User: How can a small binder grip a site where greasy side chains, which favor burial, sit among amides and charges that favor water? My target is the butirosin biosynthesis protein BtrG from Enterococcus, and I have a 74-residue minibinder.

Target sequence: MNHELSKTLPLFTYGSLMENFFNYELYLKDRIKEKPQKARMKGELYHLDTKGYPALLPGSQWVYGEVLELLDFEQDIQVLDQLEGFNQGVPNEYHREKTTVYGWNETTQSYDRPLTAYVYRYAVEHDPTFEQHRILLATGDWRHYMEKNTTKTSEKQES

Starting binder: MIEEAARMIARQPGLTPQQVAVRAFALMLYYGIRPDGPDYDSVLRRVVAVLREYFPPEEVEEIRRNIERLRRAQ

Folding the sequences together gives this model.
């Protein structure tokens, strides 16, 4: 079966599944082969203000994230599919799709290493409130957005 | 501890009871708590106890029912 060779595809993450974010810490930290690598893909990235996590849609901007490989793809992807609301017998929250991503190359200092990966694209057609709560991230960089905003809003505050 | 992670889930804004259930069940799977395993019921009770600190009783029950629905689908 020729398609069996693609079962070990890497995952591109752009939100809370990125290293040092809460869903990475909860679900990925001990389930990946190696440290996630910097990568980017074409798309259009939003933060969902009322939900606290991002939505990736099709588009022509650069979206910055990470690529990783799961230890046991078939087992581990089922946990992530459940987490992301893909194929759970109800309308999807995200769709898991194949896409081209470009990994970071330290030698050339550029994103010039293409590979095929899975990505969770937001199922905007199932979110009637999207337009009221979306925040376009023109930089395509949710880590930067959250690090600035989380530091300010980590409630803590000062002192 | 799974309780600290459950609190992280419960504090996420904008989650419906179904979304909380999905994340709680995924958390249990991640911690190696198998649906048919000997520790499932005790760990579920610990997770539910955390959820009671954040949600009204009727929502906690809805979350629990949804977790059990996910368990049966395994």
């Amino acid at each position: 079966m020729n398609h069996e060779l693609s079962k070990t595809l890497p995952l591109f993450t752009y939100g809370s599944l990125m290293e040092n974010f809460f869903n990475y810490e909860l679900y990925l930290k001990d389930r990946i082969k190696e440290k996630p690598q910097k990568a980017r893909m074409k798309g259009e990235l939003y933060h969902l203000d009322t939900k606290g996590y991002p939505a990736l849609l099709p588009g022509s901007q650069w979206v910055y994230g990470e690529v990783l490989e799961l230890l046991d793809f078939e087992q581990d992807i089922q946990v992530l599919d459940q987490l992301e609301g893909f194929n759970q017998g109800v309308p999807n929250e995200y769709h898991r799709e194949k896409t081209t991503v470009y990994g970071w190359n330290e030698t050339t200092q550029s994103y010039d290493r293409p590979l095929t990966a899975y990505v969770y694209r937001y199922a905007v057609e199932h979110d009637p409130t999207f337009e009221q709560h979306r925040i376009l991230l023109a930089t395509g960089d949710w880590r930067h957005y959250m690090e600035k905003n989380t530091t300010k809003t980590s409630e803590k505050q000062e002192s | 501890m799974i309780e600290e992670a459950a609190r992280m889930i419960a504090r996420q804004p904008g989650l419906t009871p179904q979304q909380v259930a999905v994340r709680a069940f995924a958390l249990m799977l991640y911690y190696g708590i198998r649906p048919d395993g000997p520790d499932y019921d005790s760990v579920l009770r610990r997770v539910v106890a955390v959820l009671r600190e954040y949600f009204p009783p009727e929502e906690v029950e809805e979350i629990r029912r949804n977790i059990e629905r996910l368990r049966r689908a395994q």

Expert: It has to cover the nonpolar surface while leaving polar groups with partners or access to water. All structures and binding effects here are inferred by computation, not observed.

In the starting model, binder M8 and I9 in helix 1 meet target F22 and L26, respectively, and binder loop residue Q12 also touches F22. From binder helix 2, V22 rests on target L83 and F25 on target Q82, while R23, A26, L27 and Y30 gather around target Y27. This design is our first baseline.

User: Is the R23K mutant predicted to be a stronger binder?

Expert: No, it's predicted to be weaker. Binder R23 makes a backbone hydrogen bond with target Y27, whereas the lysine mutant has no reliable bound arrangement. Both residues are positive, so charge alone seems insufficient here.

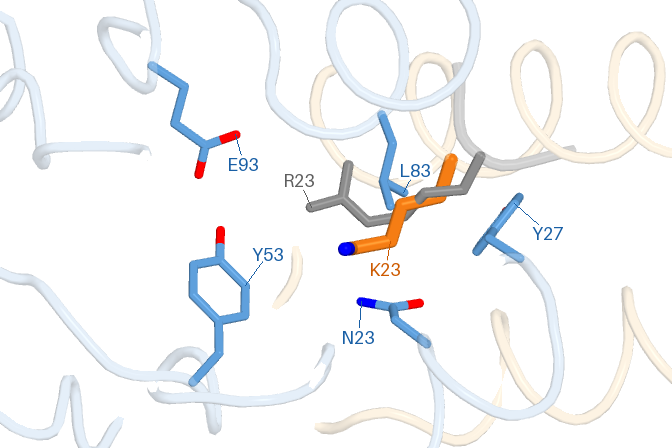
Binder substitution R23K, with the old side chain in gray, the new one in orange, and target N23, Y27, Y53, L83 and E93 in blue. In every panel, a dashed line is a polar contact in that particular model; some don't hold up in repeat predictions, and the text doesn't count them.

User: Before I put V22I on the order sheet, does it hurt binding?

Expert: No, it's essentially neutral in the prediction. Valine and isoleucine both lean on target L83. They are similarly branched and nonpolar, and the extra carbon apparently adds little. The baseline keeps V22.

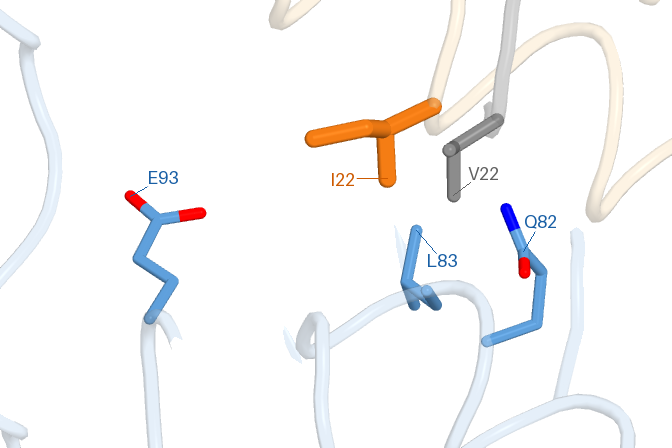
Binder substitution V22I beside target Q82, L83 and E93.

User: What's your best estimate: does I9F strengthen, weaken or preserve binding?

Expert: Weakens it, by this estimate. Binder I9 gives helix 1 an aliphatic contact with target L26, and with phenylalanine the complex becomes uncertain. The ring is also hydrophobic, but may be too broad for that spot.

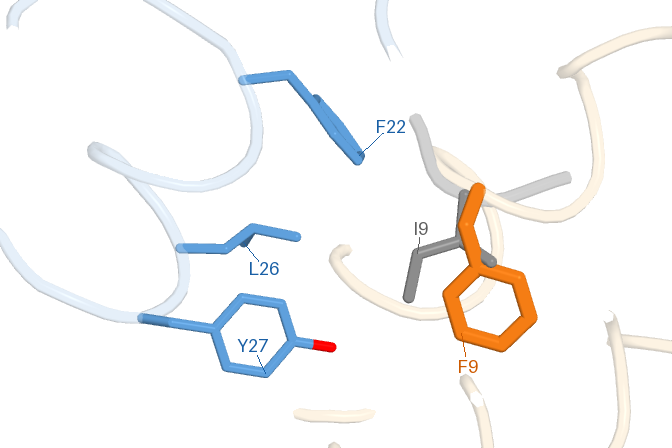
Binder substitution I9F with target F22, L26 and Y27.

User: Where does L29Y stand relative to the baseline?

Expert: Behind it in predicted binding. Binder L29, in helix 2, only grazes target V79 and Q82. A larger residue could in principle close the gap, but the mutant has no dependable placement, perhaps because a rigid phenol fits this edge poorly.

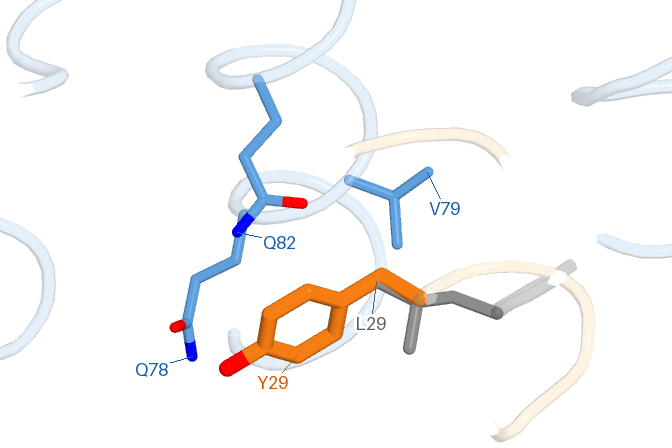
Binder substitution L29Y near target Q78, V79 and Q82.

User: Is the A26S mutant a stronger binder?

Expert: No, it's expected to be weaker. Binder A26 sets its methyl group against target Y27, while the serine mutant lacks a convincing docking. A plausible cost is taking a hydroxyl out of water without supplying a partner.

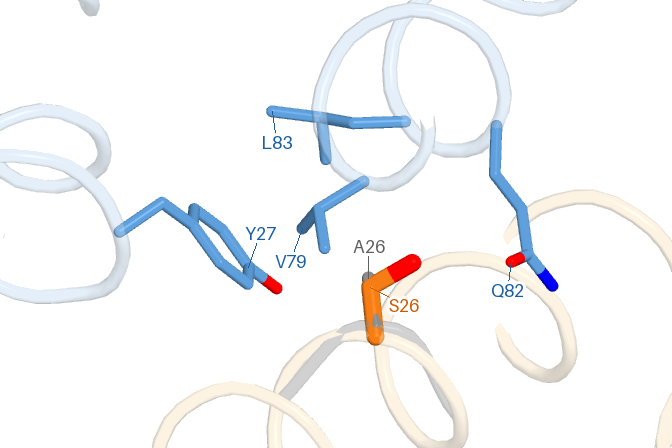
Binder mutant A26S laid onto the baseline's pose, with target Y27, V79, Q82 and L83.

User: Before I order A26M, tell me: does it hurt binding?

Expert: Yes, predicted binding suffers. Alanine's close approach to target Y27 gives way to an unresolved interface. Methionine may simply be too long, and together with serine it suggests that this position prefers something both small and nonpolar.

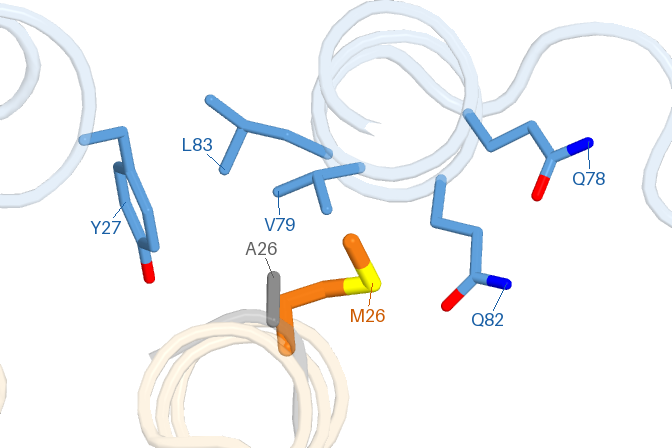
Binder substitution A26M among target Y27, Q78, V79, Q82 and L83.

User: Would you estimate that Q19M strengthens, weakens or preserves binding?

Expert: Preserves it, by this estimate. Binder Q19, in helix 2, hardly reaches target K51 and Y53, whereas methionine lies against both. Its flexible chain can suit an aromatic ring and lysine's hydrocarbon stem, but the added contact brings no clear benefit, so Q19 stays.

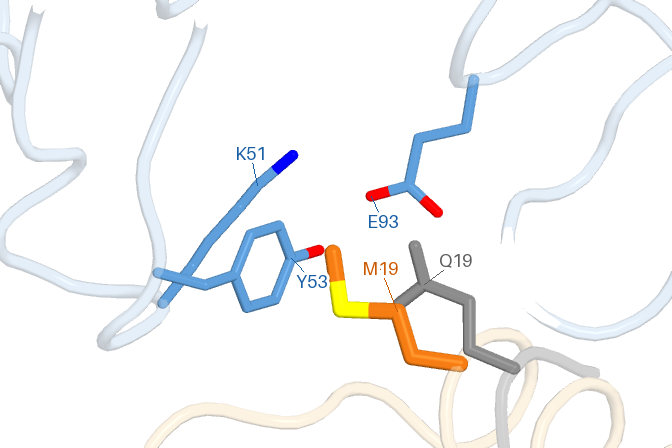
Binder substitution Q19M beside target K51, Y53 and E93.

User: How does L27Y compare with the baseline?

Expert: It falls behind in the prediction. Binder L27 rests against target Y27, and putting a tyrosine on the binder side leaves no trustworthy complex. Two aromatic rings need suitable spacing and angles to pair, which this helix may not offer.

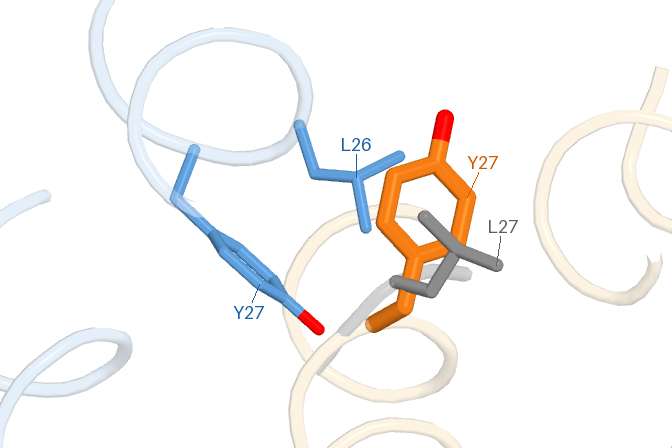
Binder substitution L27Y with target L26 and Y27.

User: Does the Q19Y mutant bind more strongly?

Expert: No, it's computed to bind more weakly. Glutamine brushes target K51 and Y53, but tyrosine's contacts can't be assigned reliably. Since methionine is tolerated, the trouble may be the ring's rigid bulk rather than loss of the amide.

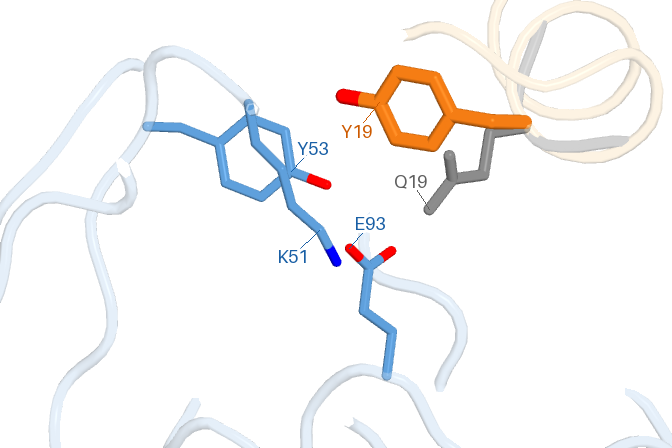
Binder mutant Q19Y overlaid on the baseline's pose, with target K51, Y53 and E93.

User: If I order R23V, should I expect binding to suffer?

Expert: Yes, it's predicted to suffer. The baseline's backbone hydrogen bond to target Y27 can't be traced in this poorly defined complex. Valine is short and branches near the backbone, so it may lack reach and sit less comfortably in a helix.

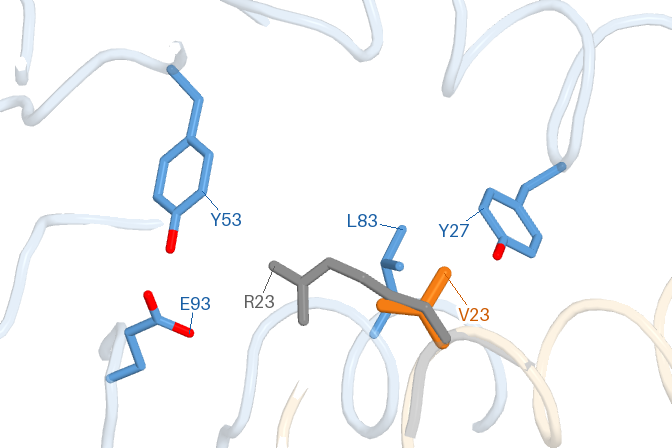
Binder mutant R23V placed on the baseline's pose, with target Y27, Y53, L83 and E93.

User: Is L27G likely to strengthen, weaken or preserve binding?

Expert: Weaken it, according to the prediction. Glycine removes the side chain that meets target Y27, and no clear binding mode emerges. It also tends to loosen helices, so lost contact and added flexibility could both contribute.

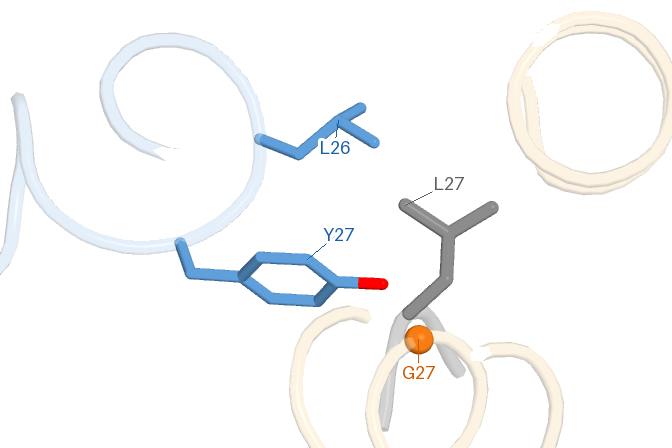
Binder substitution L27G near target L26 and Y27.

User: Where does L29V land against the baseline?

Expert: Behind it, as modelled. Leucine's light touch on target V79 and Q82 is replaced by an uncertain interface. With tyrosine also unfavorable, leucine may help support the binder's own helix; its sparse target contacts don't explain the sensitivity.

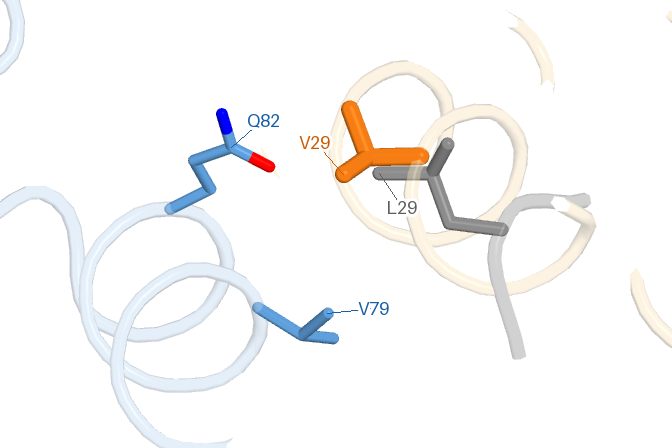
Binder substitution L29V beside target V79 and Q82.

User: Is L27V a stronger binder?

Expert: No, the prediction is weaker binding. Valine keeps the hydrocarbon character of the leucine touching target Y27, yet the mutant can't be positioned with confidence. Shorter reach or a lower preference for helices could be responsible.

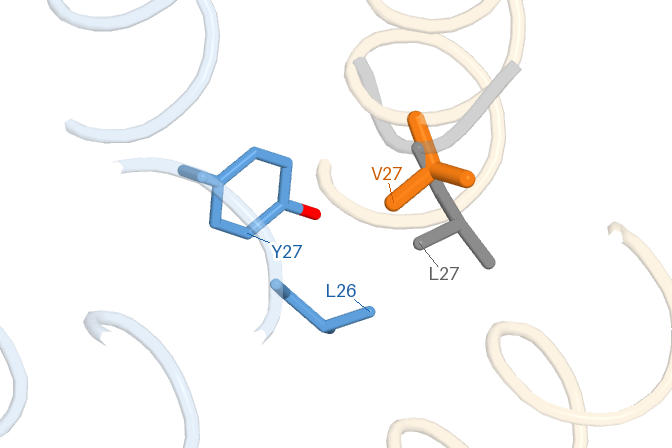
Binder substitution L27V alongside target L26 and Y27.

User: Before L27M goes on the order sheet, does it hurt binding?

Expert: Yes, modelled binding suffers. Methionine is nonpolar and suits helices, but offers no credible replacement for leucine's contact with target Y27. Taken with tyrosine, glycine and valine, this suggests that leucine's particular shape matters in this baseline.

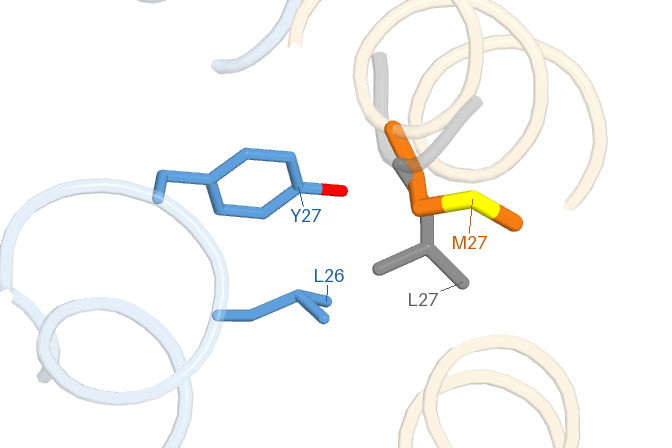
Binder substitution L27M with target L26 and Y27.

User: What's your estimate for F25W: stronger, weaker or unchanged binding?

Expert: Probably weaker, though this prediction carries some doubt. Binder F25 lies against target Q82, and the tryptophan mutant's placement is unsettled. An aromatic face can cover a glutamine side chain, but the larger double ring may be harder to accommodate.

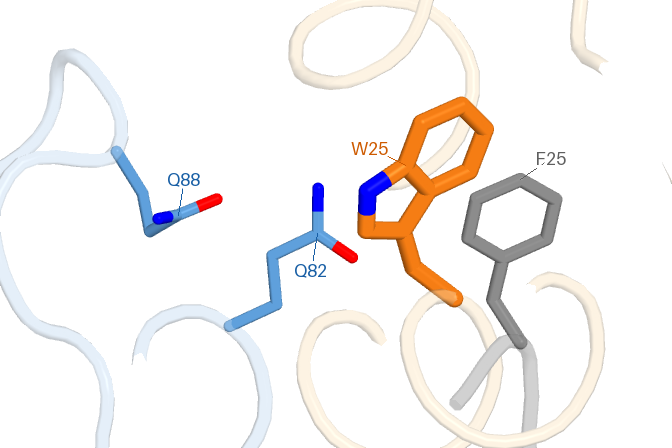
Binder substitution F25W near target Q82 and Q88.

User: Where does R23M stand relative to the baseline?

Expert: Far ahead in predicted binding. Methionine retains the backbone hydrogen bond with target Y27 and adds contact with target F22. Elsewhere, binder L29 now meets target Q78, binder Y30 meets target V79, and binder A73 meets target G89.

A flexible, uncharged chain plausibly suits these aromatic neighbors better than arginine or lysine, while reaching farther than valine. The distant gains suggest that the whole binder settles differently. R23M is carried forward as the new baseline.

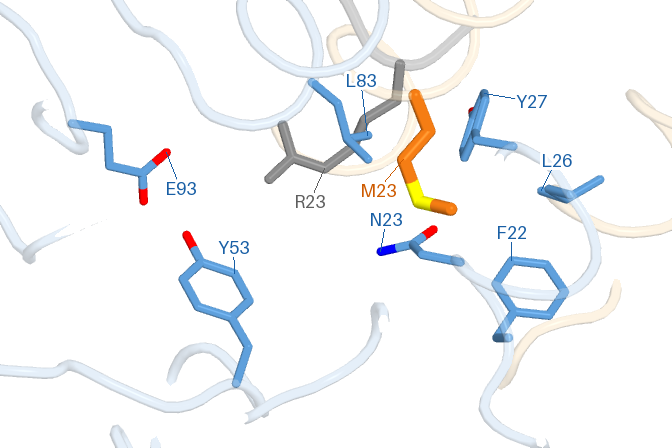
Binder substitution R23M among target F22, N23, L26, Y27, Y53, L83 and E93.

User: Is the M23H mutant a stronger binder than that baseline?

Expert: Yes, it's predicted to be stronger. Histidine keeps the contact with target F22 and the backbone hydrogen bond with target Y27. It also nestles against target Y27 and L83 and forms a further hydrogen bond to Y27. Its ring offers both a flat surface and polar nitrogens, a likely match for tyrosine.

Elsewhere, binder Y30 gains a backbone hydrogen bond with target R31, while binder M8, A26 and L27 lose their respective contacts with target F22, Q82 and Y27. The gains apparently outweigh those losses, and H23 enters the baseline.

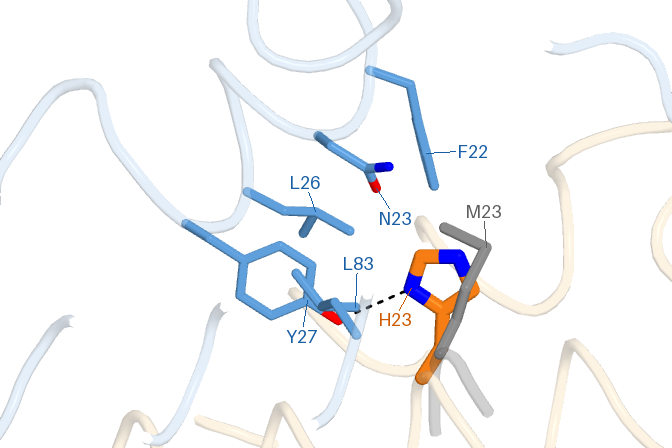
Binder substitution M23H among target F22, N23, L26, Y27 and L83.

User: Which design is best overall?

Expert: The one carrying R23H, reached by way of methionine, as its only difference from the start. It is predicted to bind far better than the starting design, and its interface is modelled with confidence.

Final binder: MIEEAARMIARQPGLTPQQVAVHAFALMLYYGIRPDGPDYDSVLRRVVAVLREYFPPEEVEEIRRNIERLRRAQ

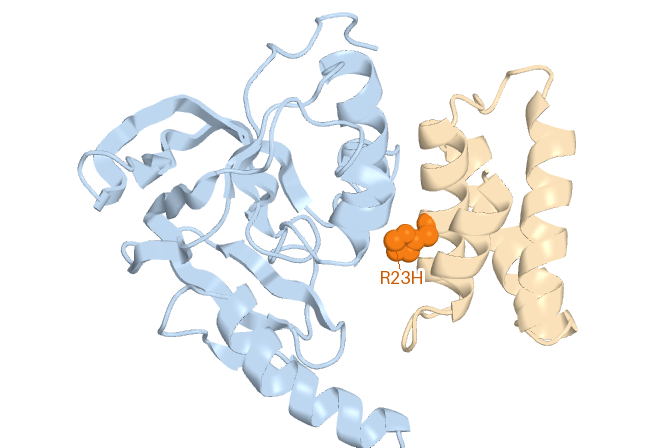
The whole final complex, with the target in pale blue, the binder in pale orange and the side chain introduced by R23H as orange spheres.

User: So what does this target want from a binder?

Expert: The predictions favor a helix fitted closely against target F22, Y27 and L83, with an uncharged residue at binder position 23 that can reach into that patch. Histidine, presumably in its neutral form, does best of those tried, combining packing with hydrogen bonding. Methionine comes next.

Around it, they favor a small nonpolar residue at binder 26 against target Y27 and L83, valine or isoleucine at 22 against target L83, leucine at 29 against target V79, and probably phenylalanine at 25 against target Q82. Binder I9 supplies an aliphatic partner for target L26. The final model also places binder M8 on target L26, Q12 on target F22, and Y30 across target Y27, R31 and V79, with binder Q74 hydrogen bonding to target Q88, though no substitution tests those positions.

The predictions argue against lysine or valine at binder 23, serine or methionine at 26, valine at 29, and the aromatic replacements tried at 9, 19 and 29. They also favor keeping binder L27, even though its contact with target Y27 is absent from the final model. Those comparisons all come from the starting design and may shift with H23 present, but they point toward matching each side chain's shape to its spot and avoiding bulk added merely to make more contact.